Fitting a minibinder to a carrier domain

A serine at the start of a helix is the landmark of a carrier domain, the point where such proteins typically receive their phosphopantetheine arm. The target here was a carrier domain-containing protein, and the binder was a 68-residue helical miniprotein. All structures and outcomes below come from computer prediction and may not reflect real binding.

Target sequence: MWDPQFEQILRDYLPFLSADEPLTEDINLREHGLDSLAMVELLANLENAFAVRFVDEALKLETFQSPGVLWSTLSGLTAANA

Starting binder: MSNKEKKERIIKMIKRLVRFFVLDVEEGGDNPDEVKDQLINRFKRRINDPEAVKLLEKLLKEKIKKLQ

Predicted starting complex, target first:
């Protein structure tokens, strides 16, 4: 579904998700340890890895609800930069 | 990385932290002062920059005043 690099980066910010647990599109990111500082660091890594910038409209709590929402937001930004 | 580039990245981080703080407090219902203290403590442990810590604390306190 998503780029493997996205999952590799996202897992670094989910300390409560075991390495053998699947990263599904609907898991709750906050329940798996994604706090505000981690969100800011995650954004910076994704911006660098995918050569995008998260615009203010994307900087909302809903964006970090799940891997599916986050990937959809990131994909939209990548397409807009094309 | 130069000191200028490091400072610019820290400022960008602080601005985004303040933004998420306001969104979280406005939607959550948690005690804003407790959320502020937890965020500052985590930031301080991750970022070894006393000026950055003071700036973050100042901006969070200002936002709490506006919520009252």
């Amino acid at each position: 579904m998503w780029d493997p690099q996205f999952e590799q980066i996202l897992r670094d910010y989910l300390p409560f998700l075991s390495a053998d647990e699947p990263l599904t599109e609907d898991i709750n990111l906050r329940e798996h340890g994604l706090d505000s500082l981690a969100m800011v660091e995650l954004l910076a890594n994704l911006e660098n890895a995918f050569a995008v910038r998260f615009v203010d409209e994307a900087l909302k709590l809903e964006t970090f609800q799940s891997p599916g929402v986050l990937w959809s937001t990131l994909s939209g930004l990548t397409a807009a930069n094309a | 990385m130069s000191n200028k580039e490091k400072k610019e990245r820290i400022i960008k981080m602080i601005k985004r932290l303040v933004r998420f703080f306001v969104l979280d407090v406005e939607e959550g219902g948690d005690n804003p002062d407790e959320v502020k203290d937890q965020l500052i403590n985590r930031f301080k442990r991750r970022i070894n920059d006393p000026e950055a810590v003071k700036l973050l604390e100042k901006l969070l306190k200002e936002k709490i005043k506006k919520l009252q």

The serine, Ser36, lay beside a hydrophobic patch of the target formed by Leu37, Val40, Leu43, Leu59, Leu61 and Phe64. The binder's first helix covered this patch with Met13, Leu17, Phe20 and Leu23. Around it, binder Lys12 and Arg16 paired with target Glu47, and Asp24 with target Arg30. From the second helix, Arg42 and Arg46 reached the target's Asp35 and Glu41. Each mutant was made from the best design so far, the incumbent, and compared with it.

With Asp24Ser installed, the binder was predicted to be inferior. The aspartate, on the first helix, had formed a salt bridge with target Arg30, whereas the short, neutral serine only grazed target Ser36. The mutant seems to have given up an interaction with little in return.

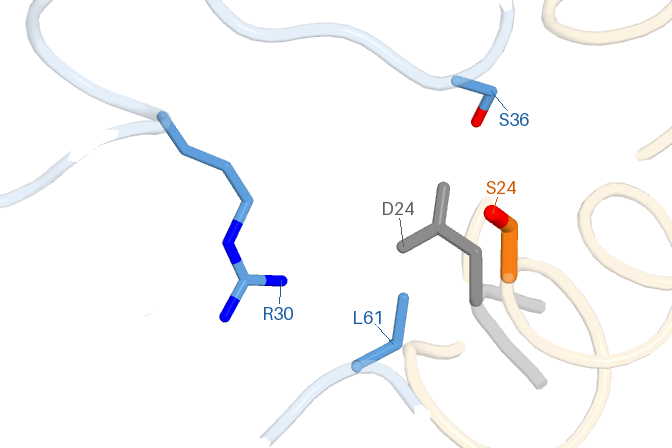
Asp24Ser near target Arg30, Ser36 and Leu61, with the old side chain in gray, the new one in orange and target residues in blue. Throughout, dashed lines are the polar contacts of just the one model drawn; a bond that most other predictions lack is treated as absent in the text.

Swapping in Leu17Tyr left a far weaker binder in the model. Leu17 had rested against the target's Leu37 and Val40, and with tyrosine there the complex could not be placed reliably. A large ring with a polar tip may have been too much for that spot.

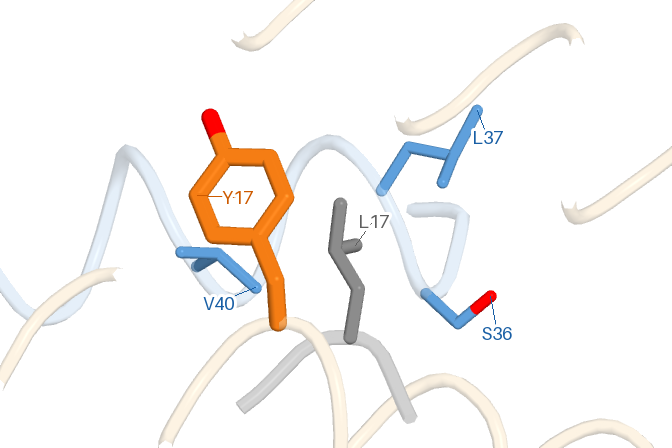
Leu17Tyr beside target Ser36, Leu37 and Val40.

After Leu23Met, the binder was expected to hold on about as tightly as the incumbent. Methionine preserved the leucine's contact with target Leu61 and also reached Lys60. One hydrophobic side chain apparently served as well as the other, and the leucine stayed.

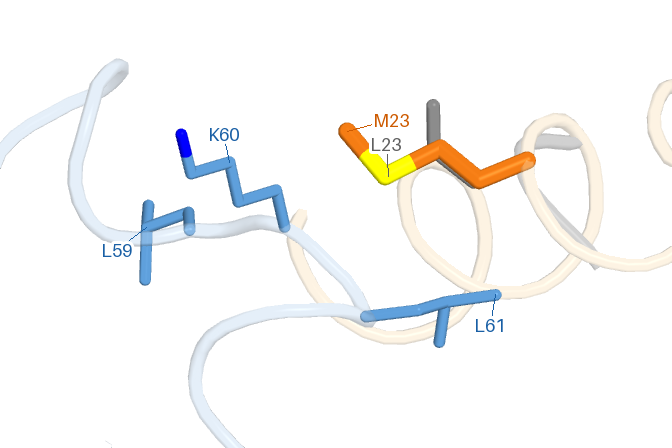
Leu23Met with target Leu59, Lys60 and Leu61.

Gly28Glu yielded a tighter predicted binder and became the incumbent. The glycine, late in the first helix, had made no lasting contact. Glutamate lay against target Leu61, and binder Asp24 gained a hydrogen bond to target Ser36. The added contacts may explain the gain, although glutamate is also a much better helix former than glycine.

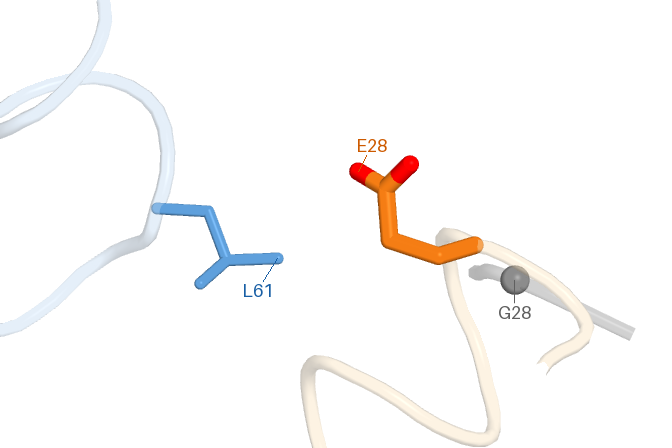
Gly28Glu next to target Leu61.

Following Lys66Glu, the modelled complex was about equally stable. Neither side chain at this third-helix position engaged the target, which probably explains why reversing the charge mattered so little. The mutation was not kept.

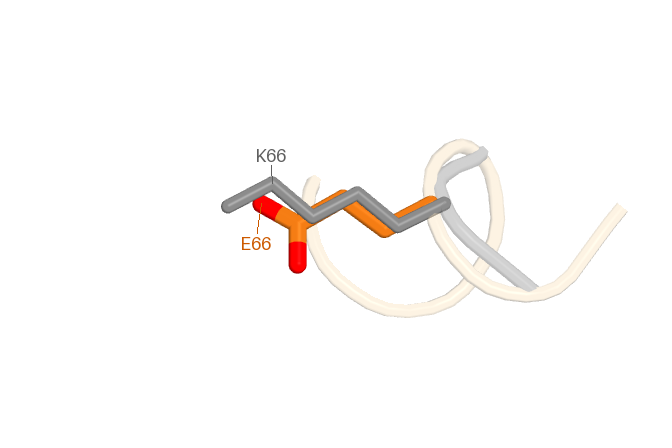
Lys66Glu, with no target residue close enough to draw.

The predicted effect of Leu17Ile was to reduce binding. Isoleucine still touched target Leu37 and Val40, but its surroundings shifted: binder Leu39 and Arg42 came against Leu37, while Arg46 lost touch with it. Isoleucine has the same atoms as leucine but branches nearer the backbone, so shape seems to have counted as well as hydrophobicity.

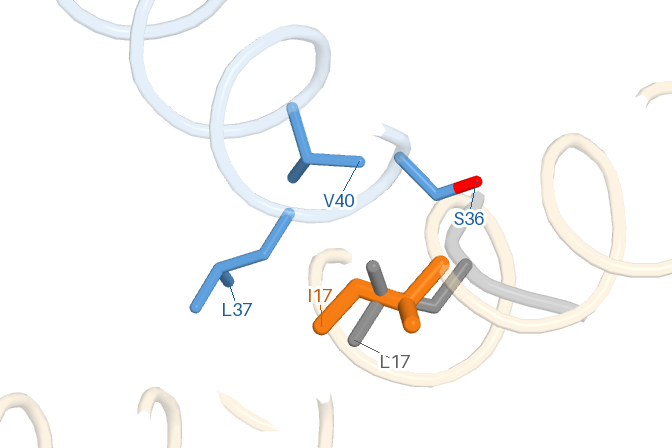
Leu17Ile alongside target Ser36, Leu37 and Val40.

With Lys44Ala in place, the binder came out equivalent in the prediction. This second-helix position had no persistent contact with the target before or after the side chain was trimmed, and the incumbent stood.

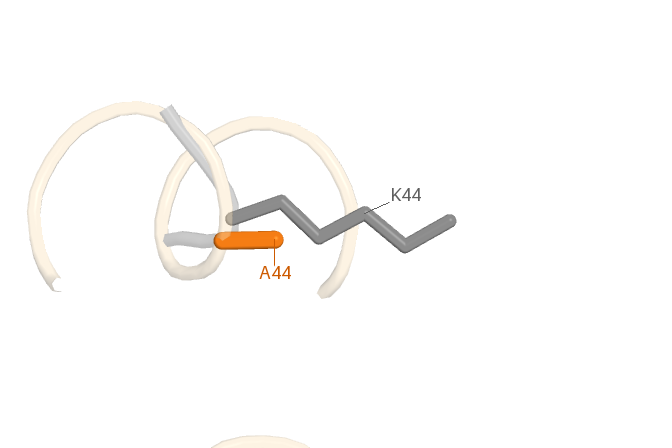
Lys44Ala, with no target residue within drawing range.

Swapping in Arg19His gave a stronger predicted binder, which took over as incumbent. The arginine, on the first helix, had hydrogen bonded to the backbone of target Asp56 and Leu59. Histidine kept only the bond to Leu59 and still leaned on that residue. Contacts alone did not explain the gain, but a compact side chain may hold such a bond at less cost in flexibility.

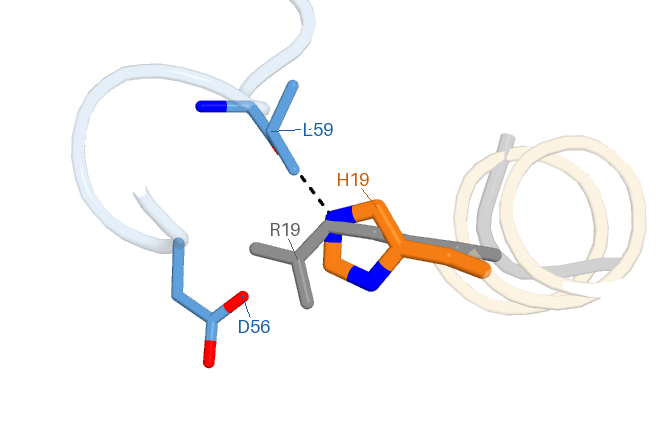
Arg19His by target Asp56 and Leu59.

After Leu23Arg, the modelled grip was far looser than the incumbent's. Arginine touched target Lys60 and Leu61, as methionine had, while binder Glu27 lost its contact with Leu61. Since methionine was tolerated, the likely trouble was a positive charge set against a hydrophobic residue and next to a lysine.

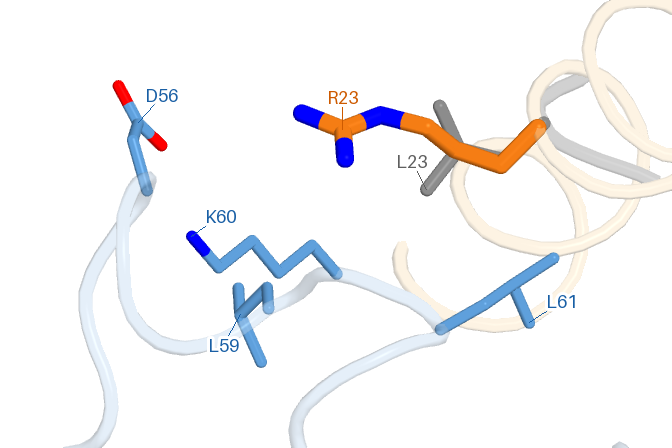
Leu23Arg among target Asp56, Leu59, Lys60 and Leu61.

Leu17His yielded a much looser binder by prediction. Histidine still met target Leu37 and Val40, but binder Met13, a helical turn away, came off Val40. A flat, polar ring was probably a poor partner for these aliphatic side chains.

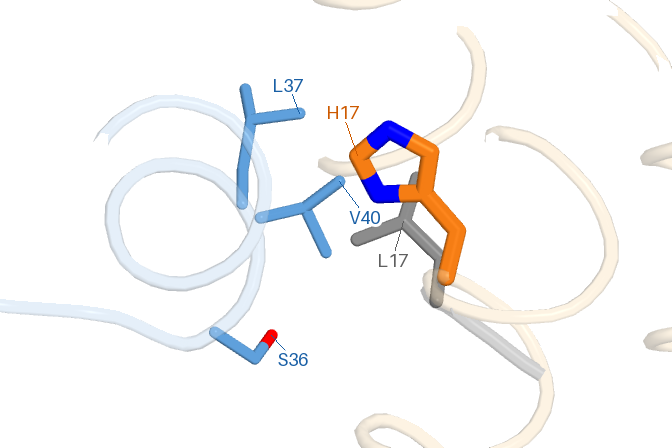
Leu17His facing target Ser36, Leu37 and Val40.

Following Asp24Thr, the complex was computed to be less stable. The aspartate's hydrogen bond to target Ser36 gave way to a threonine contact with Leu61, and binder Glu28 picked up a salt bridge with target Arg30. The contacts did not clearly account for the loss, though threonine's branched side chain tends to sit poorly in helices.

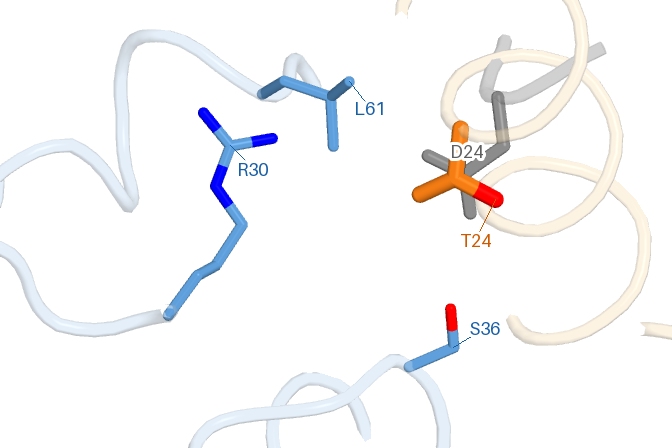
Asp24Thr with target Arg30, Ser36 and Leu61.

The combination Arg16Val/Phe20Tyr/Glu27Asp/Arg46Lys reduced predicted binding, and the binder docked in a different pose. Arg16 had lain across target Val40 and Leu43 and paired with Glu47; valine met Lys60 and Phe64 instead. Phe20 had nestled among target Met39, Val40, Leu43, Leu59 and Phe64, whereas tyrosine sat against Arg30, Ser36, Met39 and Leu61.

Binder residue 27 left target Leu61 and merely brushed Arg30. Lys46 touched target Val40 and Ala44, without the arginine's salt bridge to Glu41. Losing central contacts and flanking charge pairs together could have unseated the binder, but no single mutation could be blamed.

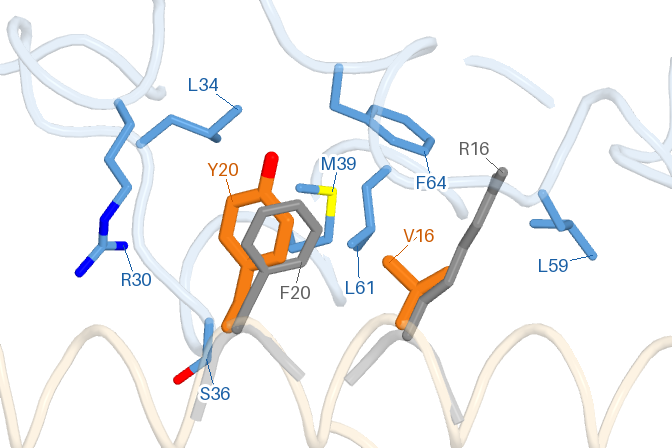
Phe20Tyr and Arg16Val, with the old binder laid onto the new pose, near target Arg30, Leu34, Ser36, Met39, Leu59, Leu61 and Phe64.

With His19Tyr installed, the model judged the binder inferior. Tyrosine touched target Leu59 and hydrogen bonded to its backbone, just as histidine had, so the contacts offered no explanation. Histidine had now outdone both of the longer residues at this position, suggesting that reach mattered.

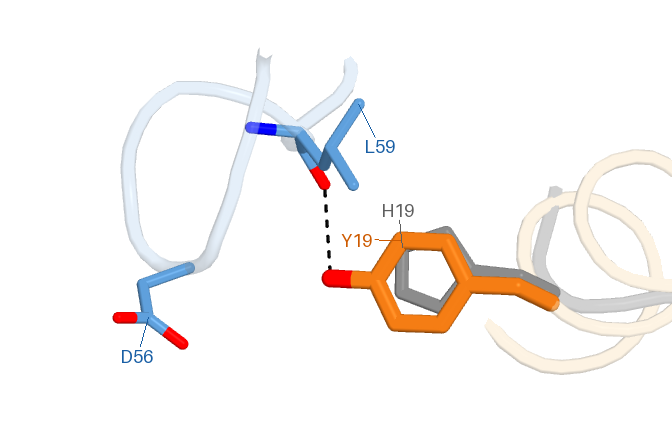
His19Tyr beside target Asp56 and Leu59.

Swapping in Asp24Gln made the binder stronger in the prediction, and it became the incumbent. Glutamine gave up the hydrogen bond to target Ser36 and only skimmed Ser36 and Leu61. Elsewhere, binder Glu28 paired with target Arg30 and Leu23 reached Lys60, while Phe20 lost contact with Met39.

The Glu28 salt bridge had also appeared with threonine, so it was not enough by itself. Glutamine is longer and more comfortable in a helix than serine, threonine or aspartate, which may have been the difference.

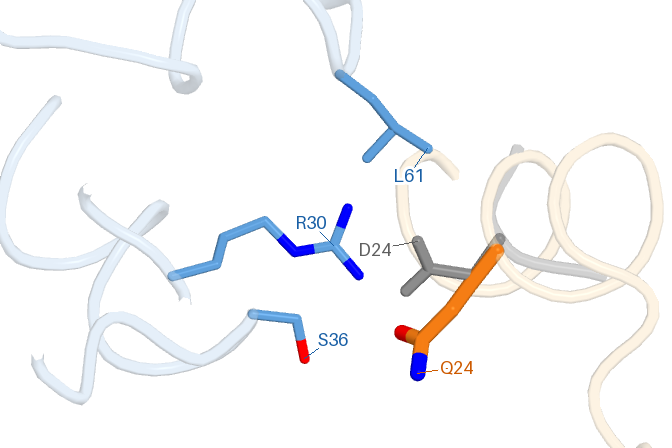
Asp24Gln near target Arg30, Ser36 and Leu61.

After His19Tyr on this new background, the binder was again expected to hold on more loosely. The contact and backbone hydrogen bond with target Leu59 survived. Binder Leu17 gained a contact with target Ser36 and Leu23 lost Lys60, hinting that the larger ring nudged the helix.

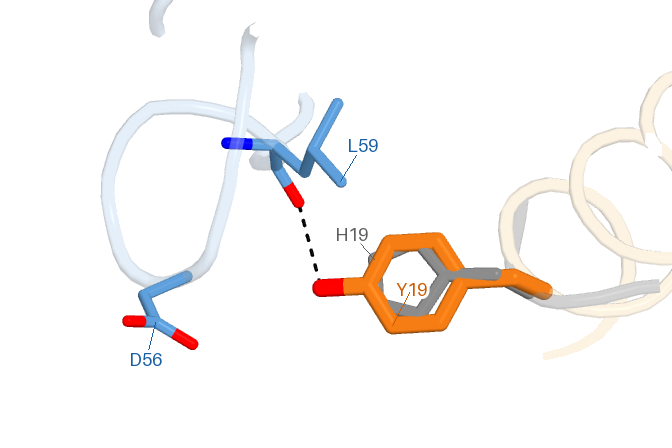
His19Tyr on the Gln24 background, with target Asp56 and Leu59.

Lys12Asp/Val35Thr/Asn41Arg/Lys44Ala yielded a tighter modelled binder, and all four mutations were carried forward. Lys12, on the first helix, had paired with target Glu47 but sat close to the like charge of Arg53. Aspartate formed a salt bridge with Arg53 instead, while binder Arg16 still served Glu47. Binder Gln24 also settled against target Leu61, as Leu23 let go of Lys60 and Glu27 of Leu61.

The other three positions, all on the binder's second helix, had no consistent target contact before or after, and Lys44Ala alone had been neutral earlier. Turning a repulsion into an attraction at position 12 is the most plausible cause, but that change was never tested alone.

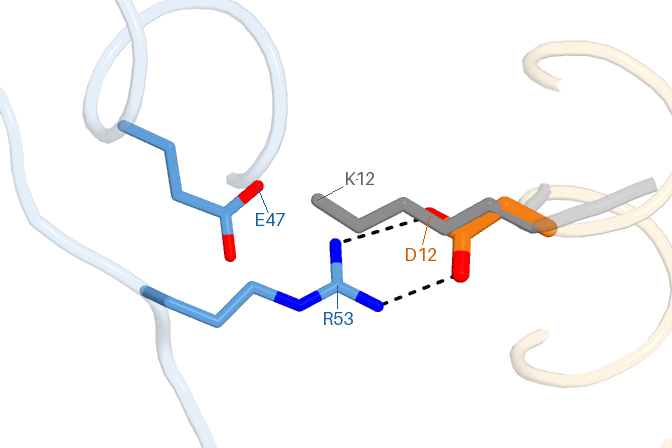
Lys12Asp with target Glu47 and Arg53.

Following Leu17Val, the predicted complex was far less stable. Valine reached target Val40 but no longer Leu37. Binder Arg46 also came off Leu37, and Gln24 off Leu61. The shorter side chain probably left a gap in the hydrophobic middle of the interface.

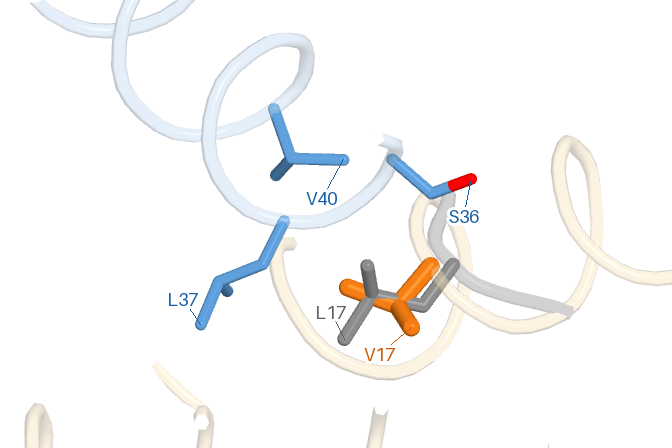
Leu17Val against target Ser36, Leu37 and Val40.

The computed effect of Leu17Trp was a large drop in binding. Tryptophan touched target Leu37 and Val40, as leucine had. Further along the helix, binder Gln24 traded its contact with target Leu61 for a hydrogen bond to Ser36, and Glu27 returned to Leu61. The bulky ring may have kept the helix from seating properly.

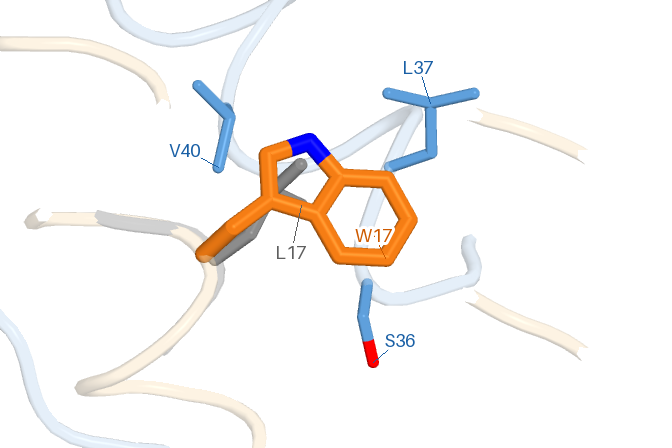
Leu17Trp next to target Ser36, Leu37 and Val40.

With Lys6Arg installed, the binder was predicted to be equivalent. The swap kept a positive charge early in the first helix, where neither residue made regular contact with the target. It was not adopted.

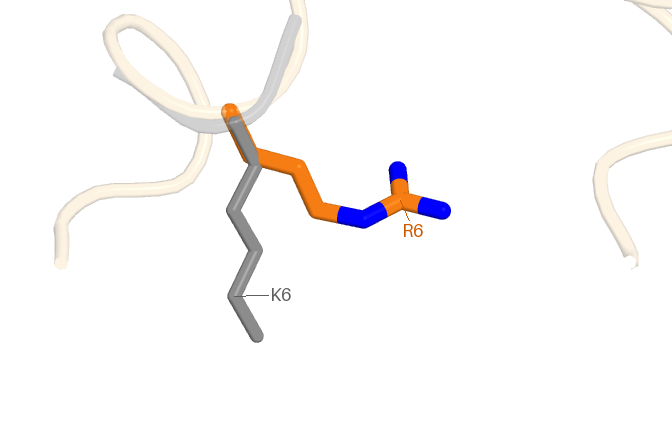
Lys6Arg, with no target residue near enough to show.

The best design overall carried Lys12Asp/Arg19His/Asp24Gln/Gly28Glu/Val35Thr/Asn41Arg/Lys44Ala. It was predicted to bind far better than the starting design, and its interface was modelled with confidence.

Final binder: MSNKEKKERIIDMIKRLVHFFVLQVEEEGDNPDETKDQLIRRFARRINDPEAVKLLEKLLKEKIKKLQ

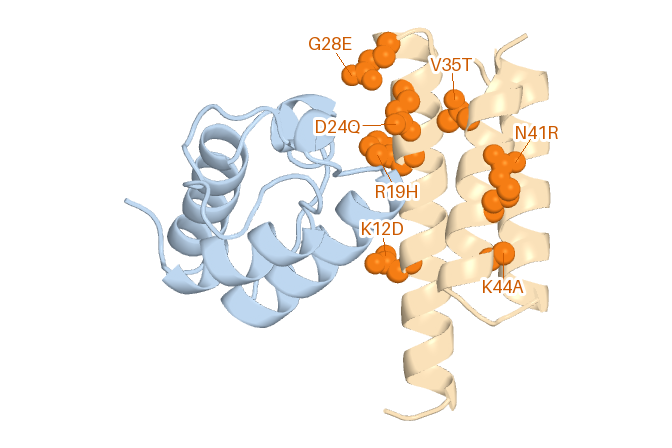
The whole final complex, with the target in pale blue, the binder in pale orange and side chains that differ from the start as orange spheres.

For this target, the predictions favored a closely fitted hydrophobic center. Binder position 17 needed leucine against target Leu37 and Val40, since smaller, differently branched and aromatic replacements all fared worse. Met13 joined it on Val40, and Phe20 covered target Val40, Leu43, Leu59 and Phe64, although neither was varied alone. Position 23 accepted leucine or methionine on target Leu61, but arginine was strongly disfavored.

At the rim, the predictions preferred histidine at binder position 19, bonded to the backbone of target Leu59, over arginine or tyrosine. They favored glutamine at 24, near target Leu61, over shorter polar residues, and glutamate at 28, where it could touch Leu61 and pair with Arg30. The best design also matched charges elsewhere, with binder Asp12 facing target Arg53, Arg16 facing Glu47, Arg42 facing Asp35 and Arg46 facing Glu41. Lone changes away from the interface made little predicted difference. The moves to avoid were reshaping position 17, putting a positive charge at 23, and replacing the central phenylalanine and its flanking charge pairs all at once.